Engineer: This site mixes oily side chains with histidines and charged groups, so a binder has to cover the first without stranding the rest. The target is an ECF-subfamily RNA polymerase sigma-70 factor from Nocardioides, possibly just one domain.

Target sequence: MSPAVDESHVALVEALRQLPEAQRRALVLHHIADLSVHAVAAEVGVPEGTIKARLSRGRTALAVLLADPDDRPRGGLQEGASHA

Starting 82-residue minibinder: SRVERLIEAAEEEVSELLERADKYPNTEPFRAFARFFRRALEAFAREAEERDEEEVIREFRRLYKVFISIMKDMLEELEEEQ

Computed backbone of the complex, before any changes:
Amino acid sequence: MSPAVDESHVALVEALRQLPEAQRRALVLHHIADLSVHAVAAEVGVPEGTIKARLSRGRTALAVLLADPDDRPRGGLQEGASHA
Amino acid sequence: SRVERLIEAAEEEVSELLERADKYPNTEPFRAFARFFRRALEAFAREAEERDEEEVIREFRRLYKVFISIMKDMLEELEEEQ
């Protein structure tokens, strides 16, 4: 039995690991490290518009990964699959 | 209690964000974060009964900050696209 707050944090980290690296990096720098979009763009070396697009796509992808516990049970069953 | 007050404040903030989101289409990603956060709130309440309350609150605040930051940015994007 694991601590519930740690379990929520682990789920977030696992979801981030499943994202394309560019989206993950933008999300981490902006939402976790609290850098502005401008600062992230400077750090990564791309235009701000590119960072905004990565953040938008990354947030949407994260939402999908975090929102469906049936797709991520500890037992490994997924929606629409037969027994696995 | 302090944990109960934090849970109530968090639920109120999420409810306000959900209410703002009702004005726009395509809010399912936003609602997904709200559902995940509610599960984290339930976990926070359970853990606070078994651990040092101040330690659990500190850990929870970090998680809360990240999710609220994400949800607010999603709303701002929806508002800007009008």

Analyst: The binder meets it with helices 2 and 3. Every structure here is a model, and every binding effect is predicted from those models rather than measured.

Engineer: What do the binder substitutions R39→L and A43→L do in the first trial?

Analyst: In helix 2, R39 has no stable contact, and A43 grazes target A4 and V5. Computed binding goes down sharply, and the complex cannot be modelled reliably. Leucine may crowd position 43, but the substitutions aren't tested separately.

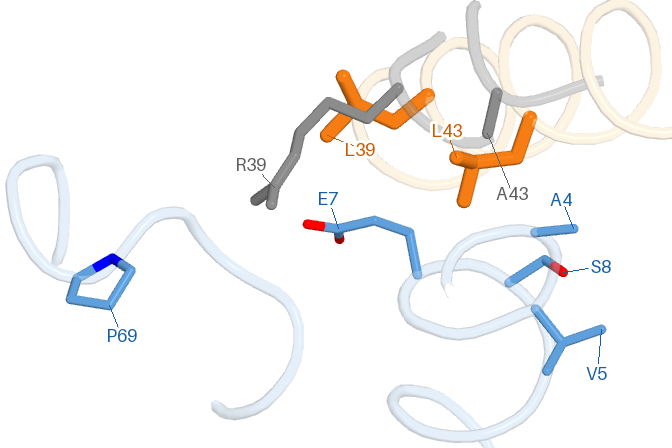
Binder R39→L and A43→L near target A4, V5 and S8, with old side chains gray, new ones orange and target residues blue. Dashes in these pictures mark polar contacts in a single prediction; only those that persist from model to model count as bonds in the text.

Engineer: What about R35→N, E47→M and L63→Y?

Analyst: R35 has no lasting contact. E47, in helix 2, rests on target V5 and hydrogen-bonds to its backbone, while L63, in helix 3, brushes target S8 and H9. The predicted effect is neutral, so the starting design stays. M47 packs against target S2 and V5, Y63 hydrogen-bonds to H9, and N35 skims D71. Gains and losses may cancel.

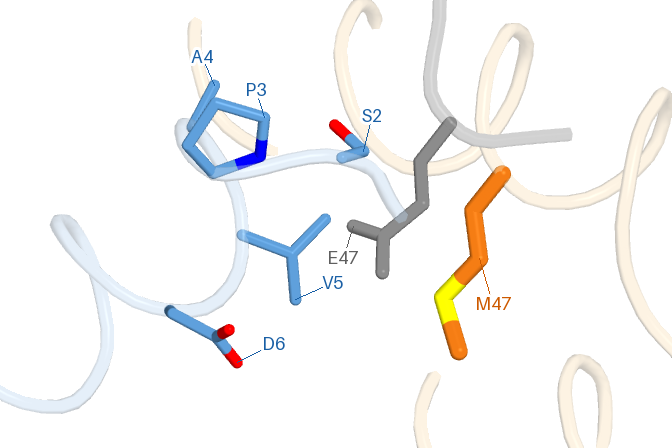
Binder E47→M beside target S2, A4 and V5.

Engineer: And E47→L with I70→Y?

Analyst: E47 has its hold on target V5, and I70, in helix 3, lies against target H31 and R59. The pair is computed to be strongly unfavorable, with no dependable pose. Tyrosine may be too bulky there, though this trial can't divide the blame.

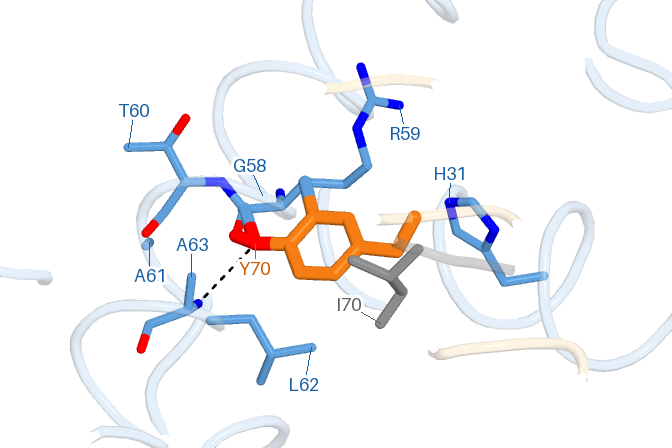
Binder I70→Y among target H31, R59 and L62.

Engineer: How does D73→S fare?

Analyst: D73, in helix 3, hydrogen-bonds to target H30, touches H31 and R59, and forms a salt bridge with R59. The variant is predicted to bind worse. Serine keeps only the packing on R59, probably because it is short and uncharged. A new salt bridge from binder R35 to target D71 doesn't make up the loss.

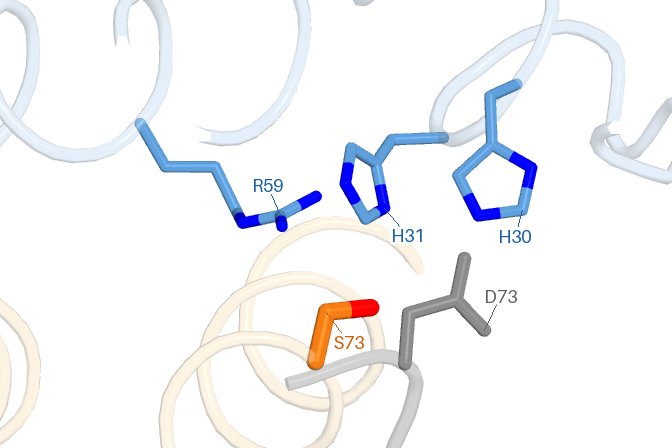
Binder D73→S facing target H30, H31 and R59.

Engineer: What happens with F36→S?

Analyst: This helix 2 ring covers target S8, A11 and L66. Computed binding goes down steeply. Serine reaches only L66, which suggests that a large nonpolar side chain is needed to span the patch.

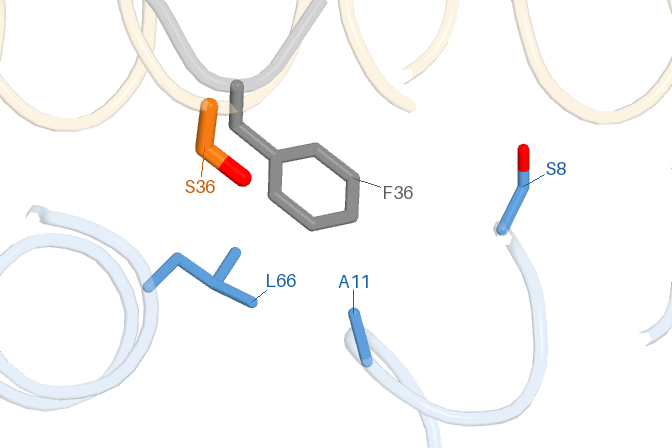
Binder F36→S with target S8, A11 and L66.

Engineer: Suppose I70→Y is made alone.

Analyst: It again replaces the isoleucine against target H31 and R59. The design is far inferior by the score, and its placement is uncertain. Tyrosine therefore does the damage unaided, plausibly because its ring doesn't fit.

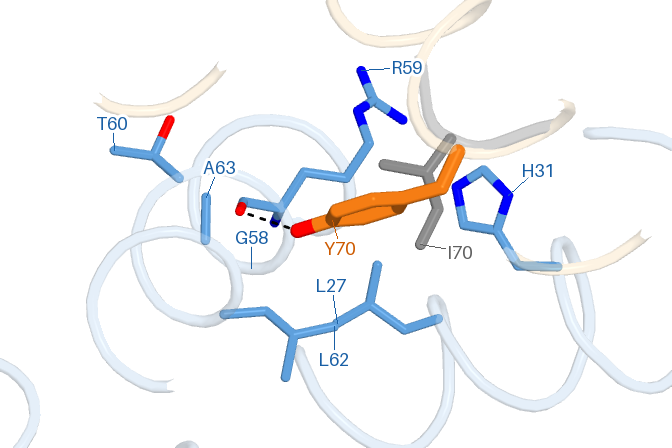
Binder I70→Y near target L27, H31, R59 and L62.

Engineer: What does V66→I do?

Analyst: Binder V66, in helix 3, touches target I32. The predicted effect is positive, making this the best design so far. Isoleucine keeps I32 and also reaches target L12, so its extra carbon seems to fill a hydrophobic gap.

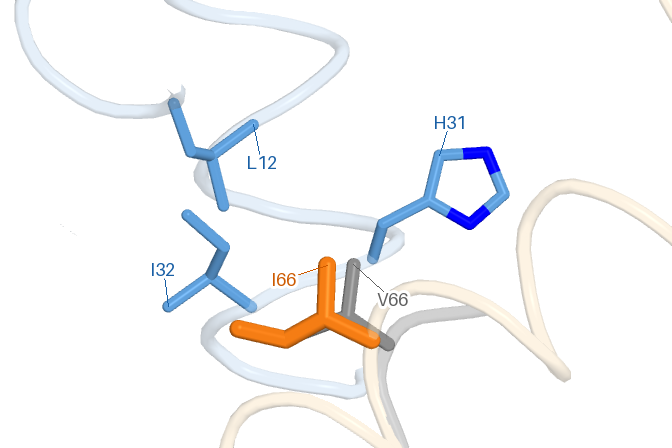
Binder V66→I beside target L12, H31 and I32.

Engineer: Then I66→D, on that design?

Analyst: That replaces the side chain linking target L12 and I32. It is predicted to bind far worse, and no trustworthy pose emerges. Burying a carboxylate between oily residues would cost it its water without offering a compensating charge.

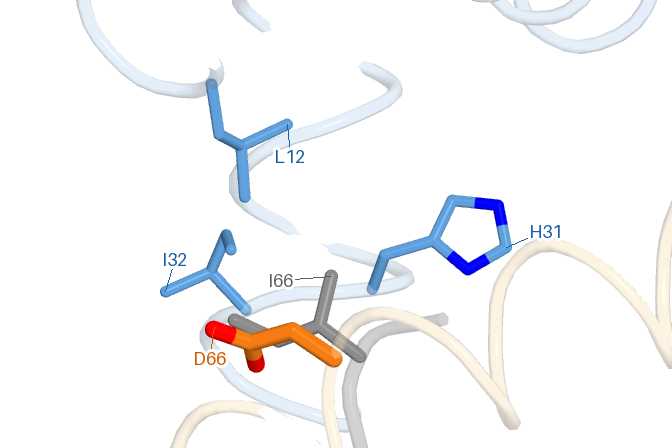
Binder I66→D with target L12, H31 and I32.

Engineer: How about F33→L with I70→N?

Analyst: In the best design so far, F33 in helix 2 contacts target R59, L62, A63 and L66, while I70 sits on H31 and R59. The predicted effect is strongly negative, and the binder finds no settled position. Asparagine may be too polar for position 70, but F33→L could contribute.

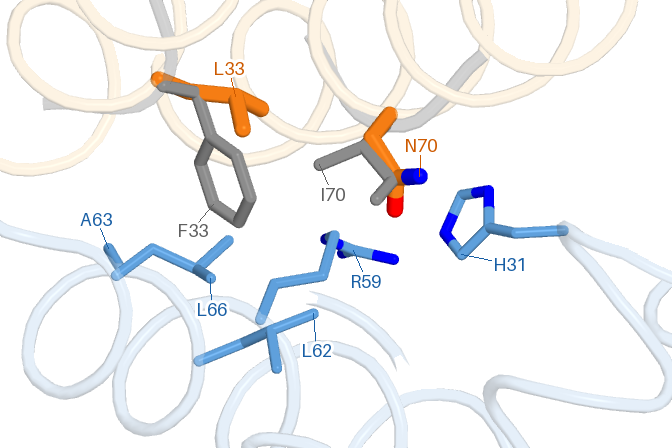
Binder F33→L and I70→N laid onto the earlier design's pose, near target H31, R59, L62 and L66.

Engineer: What comes of E28→D and L63→Q?

Analyst: E28, in helix 2, makes no regular contact, and L63 now leans on target H9. This version is inferior by the score. D28 stays unengaged and Q63 hydrogen-bonds to target S8, but binder E47 loses its bond to V5, and binder A32 leaves target A63. The new polar contact may not repay those shifts.

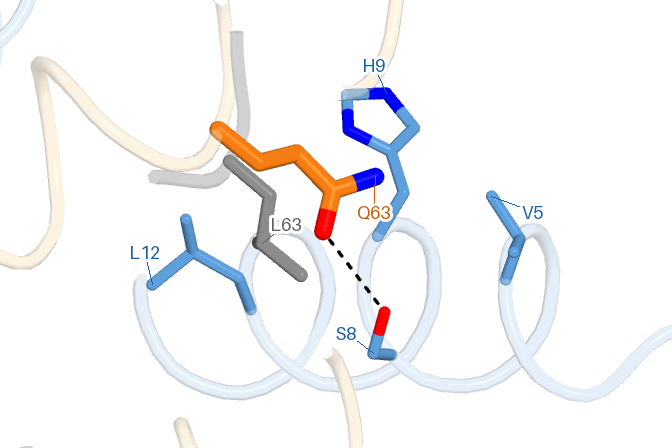
Binder L63→Q near target V5, S8, H9 and L12.

Engineer: And E28→M, A43→F and L63→P together?

Analyst: E28 has no steady partner, A43 touches target A4, and L63 touches H9. Computed binding goes down a long way, leaving no credible pose. Proline could disrupt helix 3 and phenylalanine could crowd position 43, but neither is isolated.

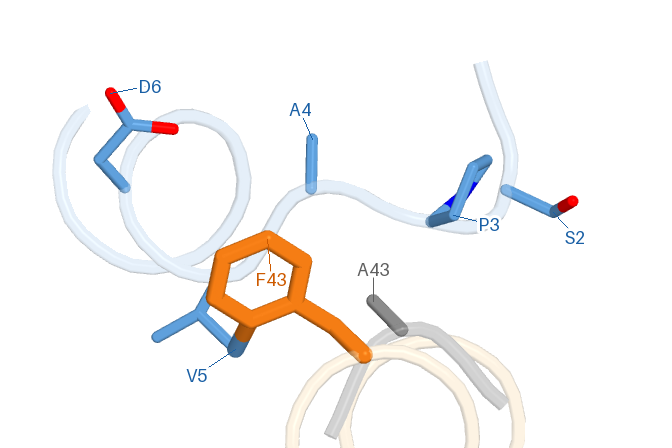
Binder A43→F beside target P3, A4 and V5.

Engineer: What does I70→Q give?

Analyst: It removes the isoleucine packed on target H31 and R59. That is computed to be highly unfavorable, again without a reliable pose. With tyrosine and asparagine also in losing designs, the position appears to need a compact, nonpolar side chain.

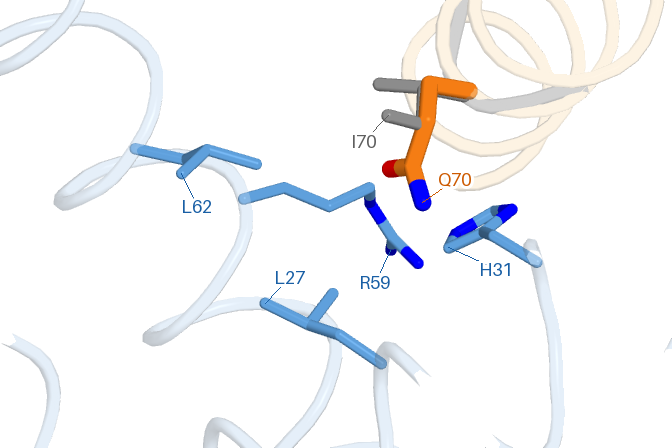
Binder I70→Q laid onto the earlier design's pose, near target L27, H31, R59 and L62.

Engineer: Take R35→L with E47→W.

Analyst: R35, in helix 2, now forms a salt bridge with target D71. E47 touches target A4 and V5 and bonds to the V5 backbone, though it sits near the like-charged D6. The predicted effect is negative. L35 has no stable contact, and W47 lies on target M1, S2 and V5. Binder I66 also loses target L12, and binder F67 loses target L66. Either the missing salt bridge or the loosened packing could be responsible.

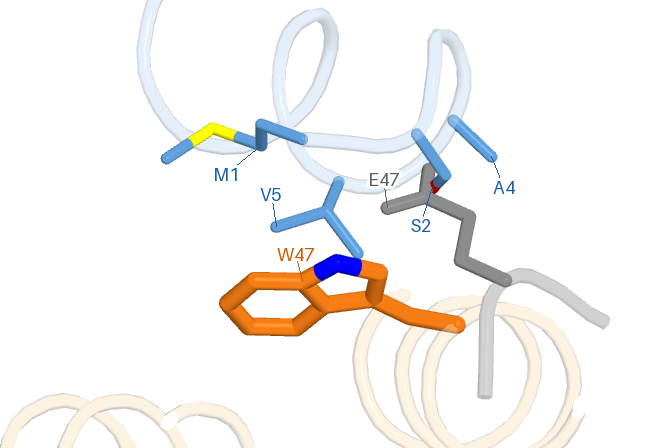
Binder E47→W with target M1, S2, A4 and V5.

Engineer: What about L18→K and E50→T?

Analyst: Neither L18 in helix 1 nor E50 in helix 2 holds any steady contact with the target. The pair is predicted to bind better and becomes the best design so far. The new residues make no lasting contact either, so the interface doesn't explain the gain.

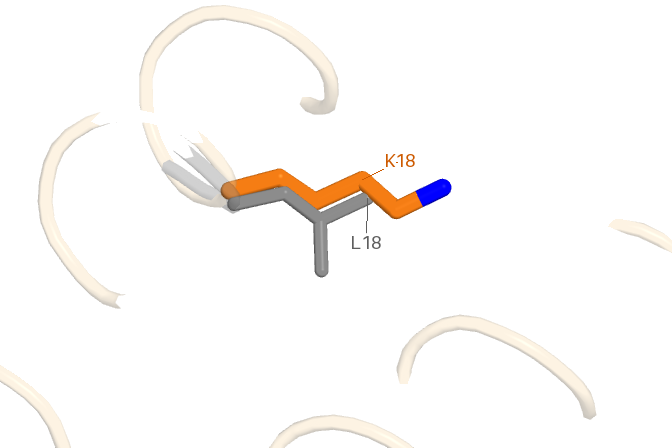
Binder L18→K, with no target residue close enough to be drawn.

Engineer: How do A40→L, E47→M and R51→H turn out?

Analyst: A40, in helix 2, grazes target V5 and S8. E47 contacts A4 and V5, and R51, in a loop, has no stable partner. The combination is computed to be very unfavorable. L40 just brushes S8, M47 and H51 both meet target M1 and S2, and M47 keeps V5. Binder E42 and R46 lose hydrogen bonds to S2, and F33 leaves target R59. Leucine may push the surfaces apart, although no single cause is established.

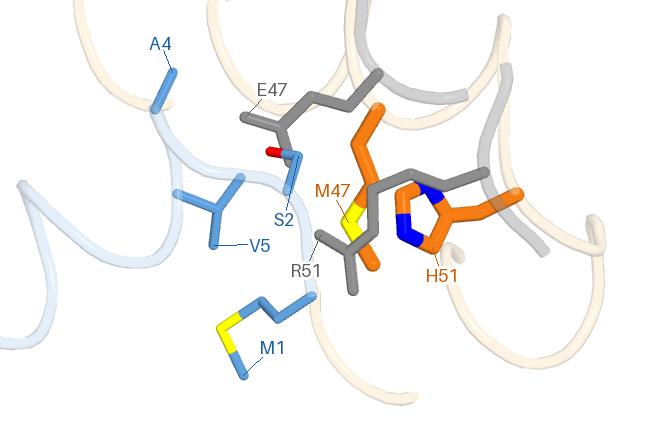
Binder E47→M and R51→H near target M1, S2, A4 and V5.

Engineer: And D22→S, F33→I and E47→M?

Analyst: D22, in helix 1, has no regular contact. F33 spans target R59, L62, A63 and L66, and E47 holds A4 and V5. Computed binding goes up, so all three are kept. S22 remains unengaged, I33 touches only A63, and M47 packs on V5. The hydrogen bonds to target S2 disappear here too. The contacts don't explain the improvement, and no substitution can claim it alone, since E47→M also appears in a neutral trial and a much poorer one.

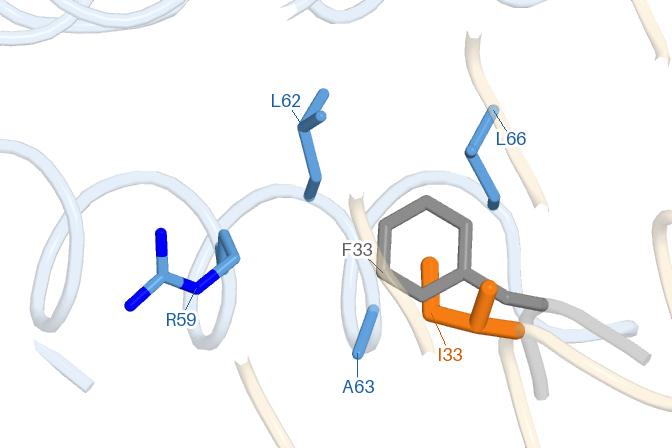
Binder F33→I beside target R59, L62, A63 and L66.

Engineer: Which design is best overall?

Analyst: That last one, carrying L18→K, D22→S, F33→I, E47→M, E50→T and V66→I. It is predicted to bind far better than the starting design, with a confidently modelled interface.

Final sequence: SRVERLIEAAEEEVSELKERASKYPNTEPFRAIARFFRRALEAFARMAETRDEEEVIREFRRLYKIFISIMKDMLEELEEEQ

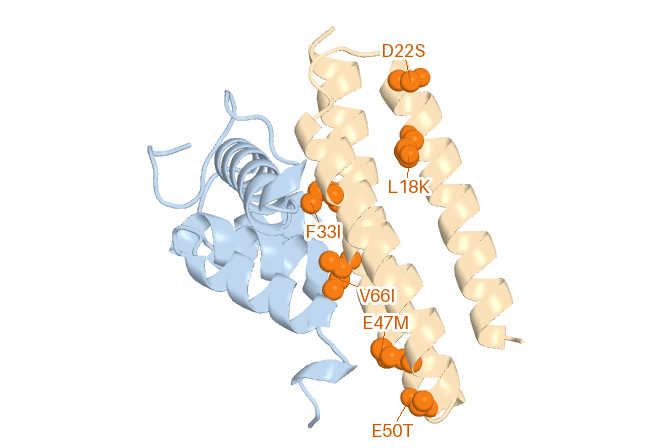
The final complex, with the target pale blue, the binder pale orange and the side chains that differ from the start as orange spheres.

Engineer: So what does this target want from a binder?

Analyst: The predictions favor a nonpolar core with charged partners at its edge. The clearest preferences are a large hydrophobic residue such as binder F36 over target S8, A11 and L66, isoleucine at binder 66 against L12 and I32, and isoleucine at binder 70 against H31 and R59. Binder 73 does better with aspartate than serine, pairing with target H30 and R59.

The final model also has binder E77 paired with target R59, binder R35 with target D71, and binder F67 on target L12 and L66, though none is tested alone. Binder 33 and 47 accept isoleucine and methionine in combination.

The predictions argue against serine at binder 36, an acid at 66, and tyrosine or a polar amide at 70. More tentatively, because these come only with other substitutions, they discourage bulk at 40 and 43 and proline at 63.